# Designing a minibinder against an Enterococcus universal stress protein

How can one small protein satisfy exposed backbone, greasy side chains and charged groups at once? This site on a universal stress protein from Enterococcus presents all three, across a strand, a helix and neighbouring loops. The structures and outcomes described here all come from computation, and none has been measured.

Target sequence: MKESYKKILVAVDLSEQARRAFQEAIEVTRRNDAHLYILIVSDTNHLGAEPYAVDHIVKEAQKAASTVVEALEKTIPEDISYNTVVDDGNPKAKIVAFAEEKKIDLILMGATGTGTFSRLLLGSTTAYVVNNAPCNVMVVR

Starting binder, 63 residues: DDDDDYPERIIIAERDGDELTPEPAPDFTEDDARYLIAMAKREGLPRLLRAFEQLLEDMERRR

Predicted structure:
Amino acid sequence: MKESYKKILVAVDLSEQARRAFQEAIEVTRRNDAHLYILIVSDTNHLGAEPYAVDHIVKEAQKAASTVVEALEKTIPEDISYNTVVDDGNPKAKIVAFAEEKKIDLILMGATGTGTFSRLLLGSTTAYVVNNAPCNVMVVR
Amino acid sequence: DDDDDYPERIIIAERDGDELTPEPAPDFTEDDARYLIAMAKREGLPRLLRAFEQLLEDMERRR
């Protein structure tokens, strides 16, 4: 285990496990006196072929992300240093690229994203990030 | 509530160069490792594959 973390990234969607990962990230940030990056990626890879329909879908996804950001920020203690970033595209690529660009020391993610969960421990996005990230990854269930 | 170490199933993947060292929660099983190995093969995730193959081997040795 790395002795301390200074730049922590939590990747958040609307899943219950992402909320648990978010709460854990706050505690890890406090324990390490770190800076927290909160990244929300709106998955736009599966948009239809119609250009004007794509624009509407992207705008609605951005509004939904903004609502999530506002709700999360209300729960963040005042002593936490943080930034919130909203992006769109392929979550797999965006999370890894963000970690490289910001020199992230630790990524926190939920074990799975949105949807039904059973014995699955890692969703495909989380597995990809664990395999490819430039730093340690903590997966929260 | 007296559990203050691992309140949730948490998997930590420590990176040391090309190597991943998983540190799974205490309730992680050999069947969980086998599932992740199969998933890593399907998805083409070689570092994750090697990490959980090694973890499973270590768990089997401790039996």

Each step mutates the reference, meaning the best design so far. Residues belong to the binder unless assigned to the target.

## Step 1

Does predicted binding rise after Phe28→Leu and Leu45→Ser? No, it falls sharply, and both are discarded.

In the reference, loop residue Phe28 rests on target Leu121, while Leu45 covers the target helix at Ala127, Tyr128 and Asn131. The variant finds no reliable placement. Small, polar serine may leave that helix uncovered, though either mutation could be responsible.

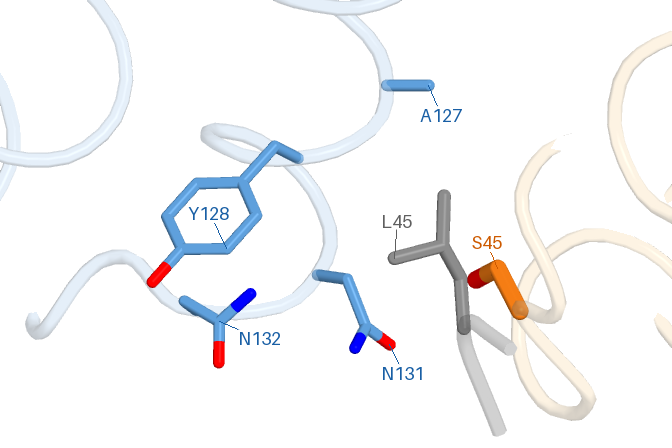
Leu45→Ser, with the old side chain gray, the new one orange, and target Ala127, Tyr128 and Asn131 blue. Throughout, dashed lines are the polar contacts of just the one model drawn; the discussion ignores those that don't recur across predictions.

## Step 2

Do Asp27→Gly and Tyr35→Glu make the binder less effective? No, it is predicted to be about equally effective, so the reference stays.

Glycine removes a loop salt bridge to target Arg141, and glutamate in the first helix only grazes target Leu120, where tyrosine packed. Neither old contact seems essential, although a new hydrogen bond from Arg47 to target Asn131 may compensate.

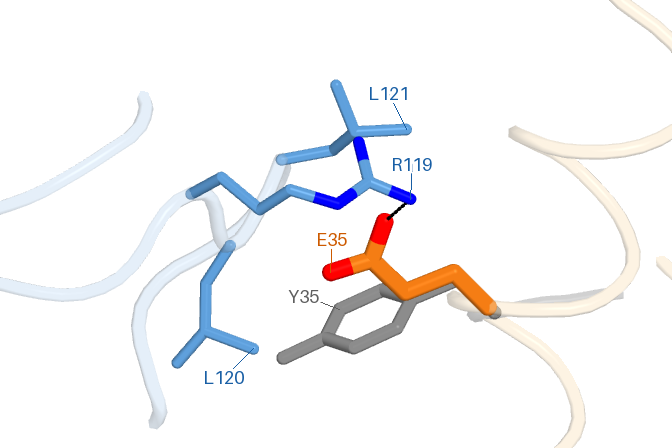
Tyr35→Glu beside target Arg119, Leu120 and Leu121.

## Step 3

Good or bad for binding: Ile12→Ala with Met39→Phe? Bad, by prediction, and neither is kept.

Phenylalanine in the first helix retains contact with target Ala127 and adds target Leu122. In the first strand, however, alanine gives up target Met138 and touches target Met1 instead. Lost strand packing may outweigh the gain, or the rigid ring may fit less well than flexible methionine.

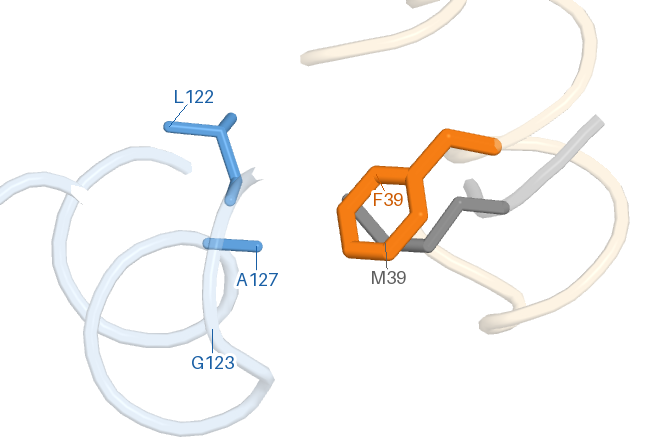
Met39→Phe near target Leu122, Gly123 and Ala127.

## Step 4

How do Leu20→Gln and Tyr35→Leu affect the bound state? The modelled complex is strongly destabilised, and the reference stands.

No dependable arrangement emerges. Previously, Leu20 in the second strand lies against target Val130, and Tyr35 against target Leu120. Since step 2 tolerates losing the tyrosine, the likelier cause is a polar amide facing nonpolar valine.

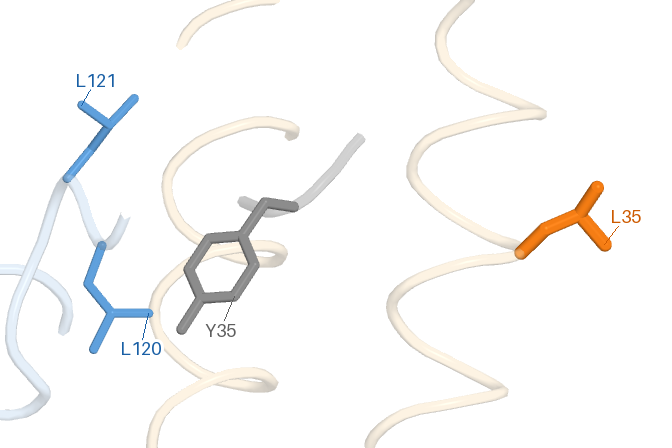
Tyr35→Leu, overlaid on the earlier design's pose, near target Leu120 and Leu121.

## Step 5

Does the variant with Arg9→Lys and Glu23→Leu show enhanced affinity over the reference? No, predicted affinity is comparable, and it is not adopted.

Loop residue 9 still leans on target Arg141, losing a backbone hydrogen bond while remaining positively charged. Leu23, in the second strand, merely brushes target Met1, so its greasy side chain has little to bury against.

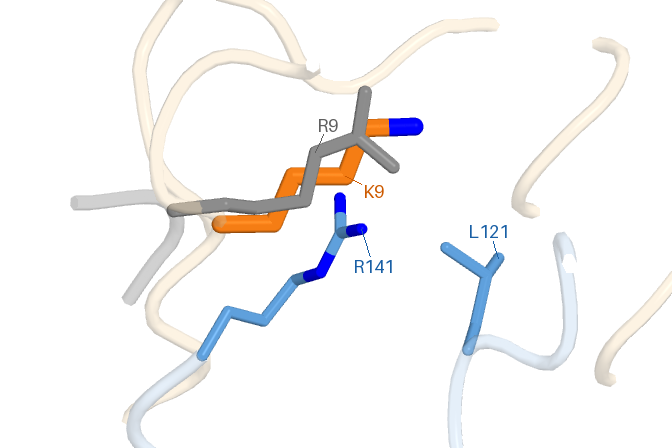
Arg9→Lys with target Leu121 and Arg141.

## Step 6

Does binding rise after Asp31→Glu and Tyr35→Gln? No, computed binding stays about flat, leaving the reference in place.

These first-helix positions lose a faint contact with target Arg119 and packing against target Leu120, respectively. Neither new side chain engages the target consistently, again suggesting that the Tyr35 ring is dispensable.

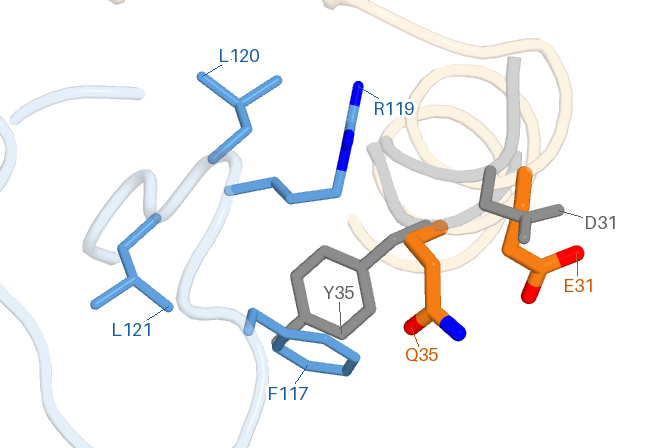
Tyr35→Gln and Asp31→Glu near target Phe117, Arg119, Leu120 and Leu121.

## Step 7

Do Arg9→Tyr and Arg47→Leu render the binder less effective? No, it is predicted to be far more effective, and it becomes the reference.

Arg9 holds a positive charge close to target Arg141. Neutral tyrosine removes that likely repulsion, packs against target Met138 and hydrogen-bonds to target Arg141 through its backbone, as Pro7 now does too. In the second helix, Leu47 keeps the backbone bond to target Asn131. Charge relief and new packing plausibly help, but the two mutations are not tested separately.

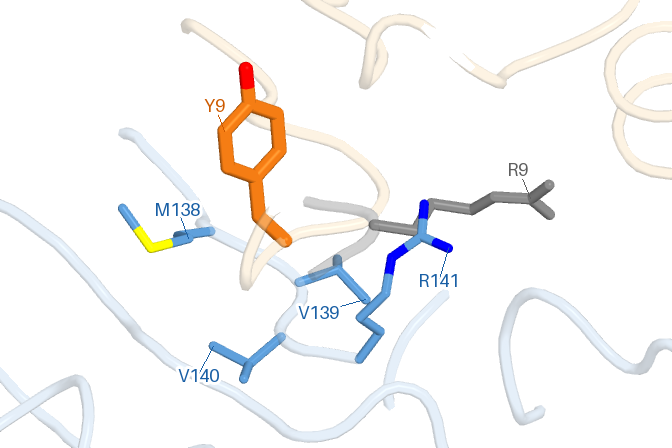
Arg9→Tyr, with the old binder overlaid on the new pose, beside target Met138 through Arg141.

## Step 8

Are Leu36→Asp and Pro46→Phe good or bad for binding? Very bad, according to the prediction, so both are dropped.

Aspartate in the first helix still meets target Leu122, as leucine did, but pressing a charge against hydrocarbon probably costs it favourable contact with water. Phe46, like proline, hardly reaches target Asn131, though replacing proline could unsettle the start of the second helix.

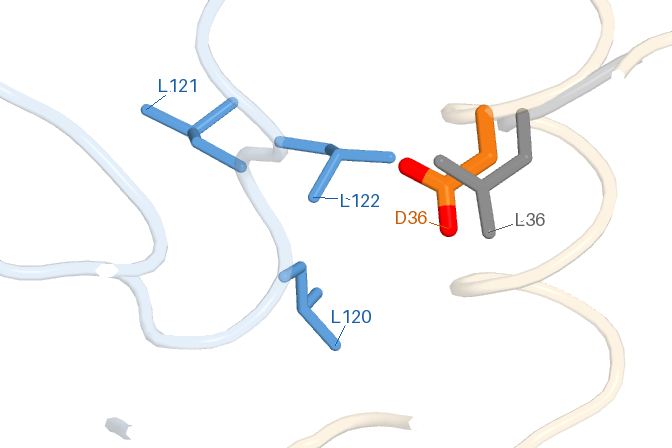
Leu36→Asp beside target Leu120, Leu121 and Leu122.

## Step 9

How would you characterise the impact of Ile11→Arg and Glu43→Asp on the bound state? It is greatly destabilised in the model, and the reference holds.

Ile11 pairs its backbone with target Val139, whereas Glu43 in the first helix only skims target Lys92 and Ser124. The variant cannot be placed with confidence. A long, charged side chain in the pairing strand seems the likelier disruption.

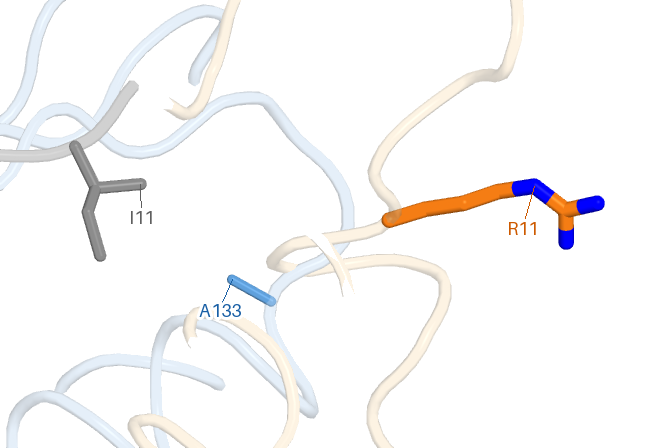
Ile11→Arg, superimposed on the earlier design's pose, with target Ala133.

## Step 10

Do Asp27→Gln and Leu47→Gln enhance affinity over the reference? No, expected affinity is diminished, and neither carries forward.

Gln47 preserves the backbone bond to target Asn131. Target Arg141, however, loses its salt bridge with Asp27 and its hydrogen bonds with Pro7 and Tyr9. Because step 2 tolerates losing that bridge, the wider loosening of the loop, or a preference for leucine at 47, may matter more.

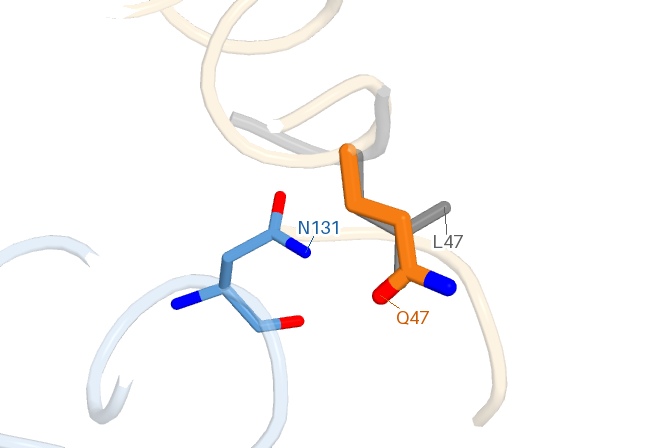
Leu47→Gln next to target Asn131.

## Step 11

Does binding increase with Glu14→Leu and Leu48→Ile? No, it is predicted to stay level, and the reference is unchanged.

Ile48 in the second helix reproduces leucine's packing against target Ala127, Val130 and Asn131, as suits a similarly sized nonpolar residue. In the first strand, Leu14 touches target Asn136 more lightly than glutamate does, with no evident net cost.

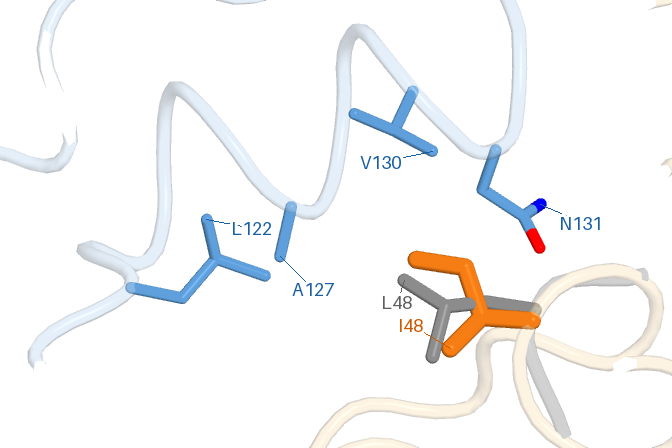
Leu48→Ile among target Leu122, Ala127, Val130 and Asn131.

## Step 12

Is the binder less effective with Ile10→Thr and Ile12→Glu? Yes, far less by prediction, so the pair is rejected.

In the reference strand, Ile10 bonds to the backbone of target Val139 and lies against target Arg141, while Ile12 covers target Met138. With both made polar, no convincing complex forms. Strand pairing here probably needs hydrophobic support as well as hydrogen bonds.

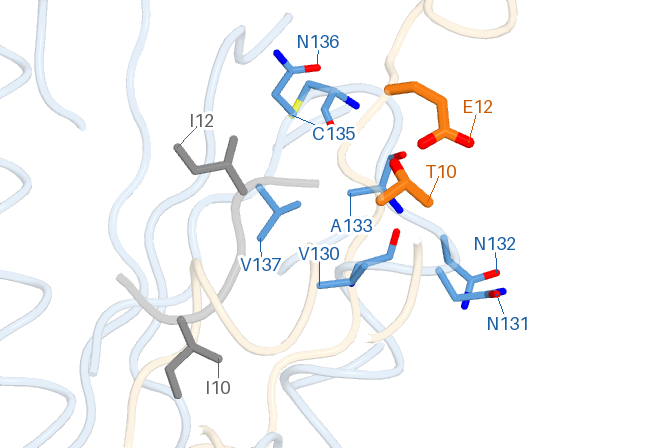
Ile10→Thr and Ile12→Glu, overlaid on the earlier design's pose, with target Val130, Asn131, Asn136 and Val137.

## Step 13

Good or bad for binding: Ile11→Tyr with Arg15→Leu? Very bad in the model, and both are set aside.

Tyr11 retains strand pairing and adds packing against target Val130 and Val139. Leu15, further along the strand, cannot replace arginine's hydrogen bonds to the backbone of target Asn131 and Ala133. That loss is a plausible cause, although the bulky tyrosine may also strain the fit.

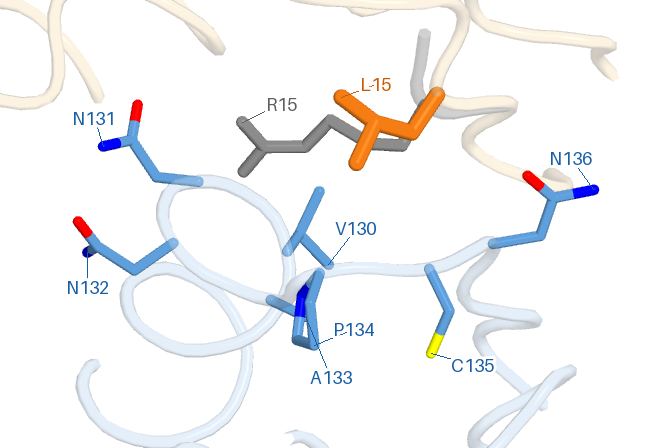
Arg15→Leu beside the target segment from Val130 to Asn136.

## Step 14

What do Asp32→Tyr and Leu45→Ile do to the bound state? They are predicted to destabilise it severely, so the reference remains.

Tyrosine cannot keep the salt bridge from Asp32, in the first helix, to target Arg119. Isoleucine branches closer to the backbone than leucine and may fit target Ala127, Tyr128 and Asn131 poorly. Without a trustworthy structure for the variant, contacts cannot settle which matters.

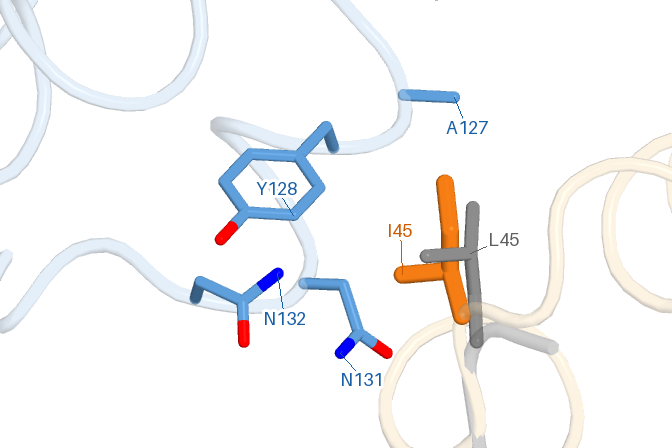
Leu45→Ile, placed on the earlier design's pose, near target Ala127, Tyr128 and Asn131.

## Step 15

Does the variant with Tyr6→Glu and Arg15→Ser have higher affinity than the reference? No, computed affinity is greatly diminished, and it is discarded.

Its position on the target is uncertain. Loop residue Tyr6 only grazes target Arg141 beforehand, so suspicion falls on serine, probably too short to reach the backbone of target Asn131 and Ala133. This agrees with step 13, although neither step isolates Arg15.

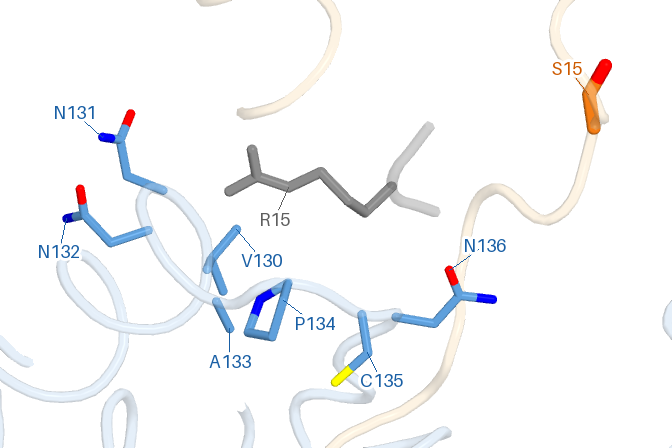
Arg15→Ser, overlaid on the earlier design's pose, beside target Val130 through Asn136.

## Step 16

Does binding rise after Ala13→Val and Leu36→Asn? Yes, predicted binding rises, and this variant becomes the reference.

Val13 keeps the strand's backbone bond to target Val137, and its larger side chain reaches target Val130. Asn36 exchanges packing against target Leu122 for hydrogen bonds to the backbone of target Leu120 and Leu122, while resting on target Leu121. Unlike the aspartate of step 8, its side chain is neutral and can donate hydrogen bonds. Either mutation, or both, may supply the gain.

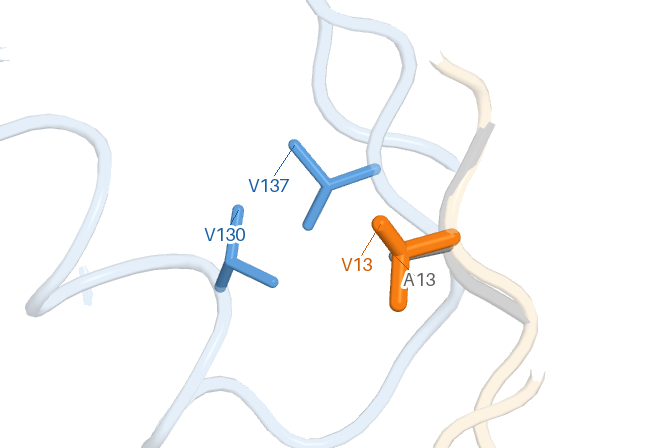
Ala13→Val with target Val130 and Val137.

## Step 17

Do Ala25→Lys and Asp32→Glu leave the binder less effective? Yes, much less in the prediction, and neither is retained.

Glu32 lies against target Leu120, just as Asp32 does in this reference. Lys25 loses alanine's faint loop contact with target Arg141, which also loses Tyr6 packing and its bond to Tyr9. Added positive charge may disturb that region, though the contacts only partly explain so large a drop.

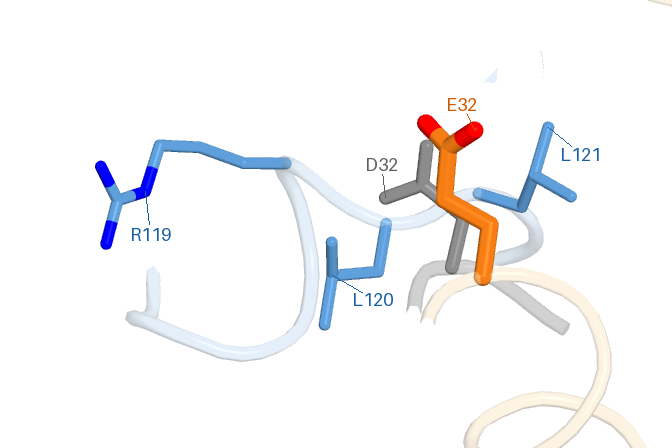
Asp32→Glu near target Arg119, Leu120 and Leu121.

## Step 18

Is affinity enhanced over the reference by Ile11→Leu and Tyr35→Arg? No, modelled affinity is comparable, and the reference is kept.

Leu11 maintains pairing and packing with target Val139 and also reaches target Leu122, consistent with an aliphatic residue suiting this position. Arg35 gives up tyrosine's hydrogen bond and packing with target Arg119, with little apparent net effect.

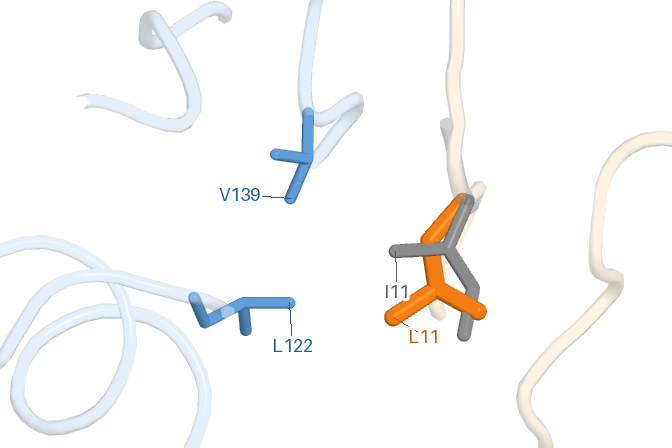
Ile11→Leu beside target Leu122 and Val139.

## Which design comes out best?

The step 16 design does, with far better predicted binding than the start. It carries Arg9→Tyr, Ala13→Val, Leu36→Asn and Arg47→Leu.

Final sequence: DDDDDYPEYIIIVERDGDELTPEPAPDFTEDDARYNIAMAKREGLPLLLRAFEQLLEDMERRR

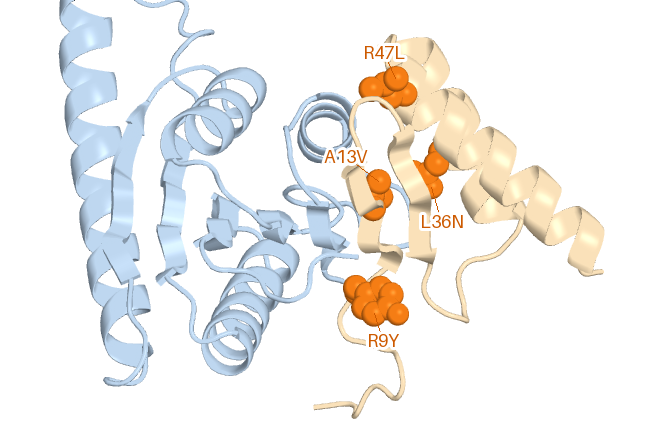
The whole final complex, with the target pale blue, the binder pale orange and side chains that differ from the start as orange spheres.

## What does this target want from a binder?

The predictions favour a strand that pairs with target Val137 and Val139, supported by aliphatic side chains at positions 10 to 13. Beside it, they favour Arg15 for bonding to the target backbone and neutral, aromatic Tyr9 near target Met138 and Arg141.

Against the target helix, the preferred residues are nonpolar: Leu20, Met39, Leu45, and leucine or isoleucine at 48, with Leu47 alongside. Asn36 suits the backbone of the target's leucine-rich loop, while position 35 accepts several side chains.

Because the mutations come in pairs, individual preferences remain inferences. The predictions argue against polar replacements at 10 to 12, 20 or 45, shortening Arg15, placing a negative charge at 36, and adding positive charge near target Arg141.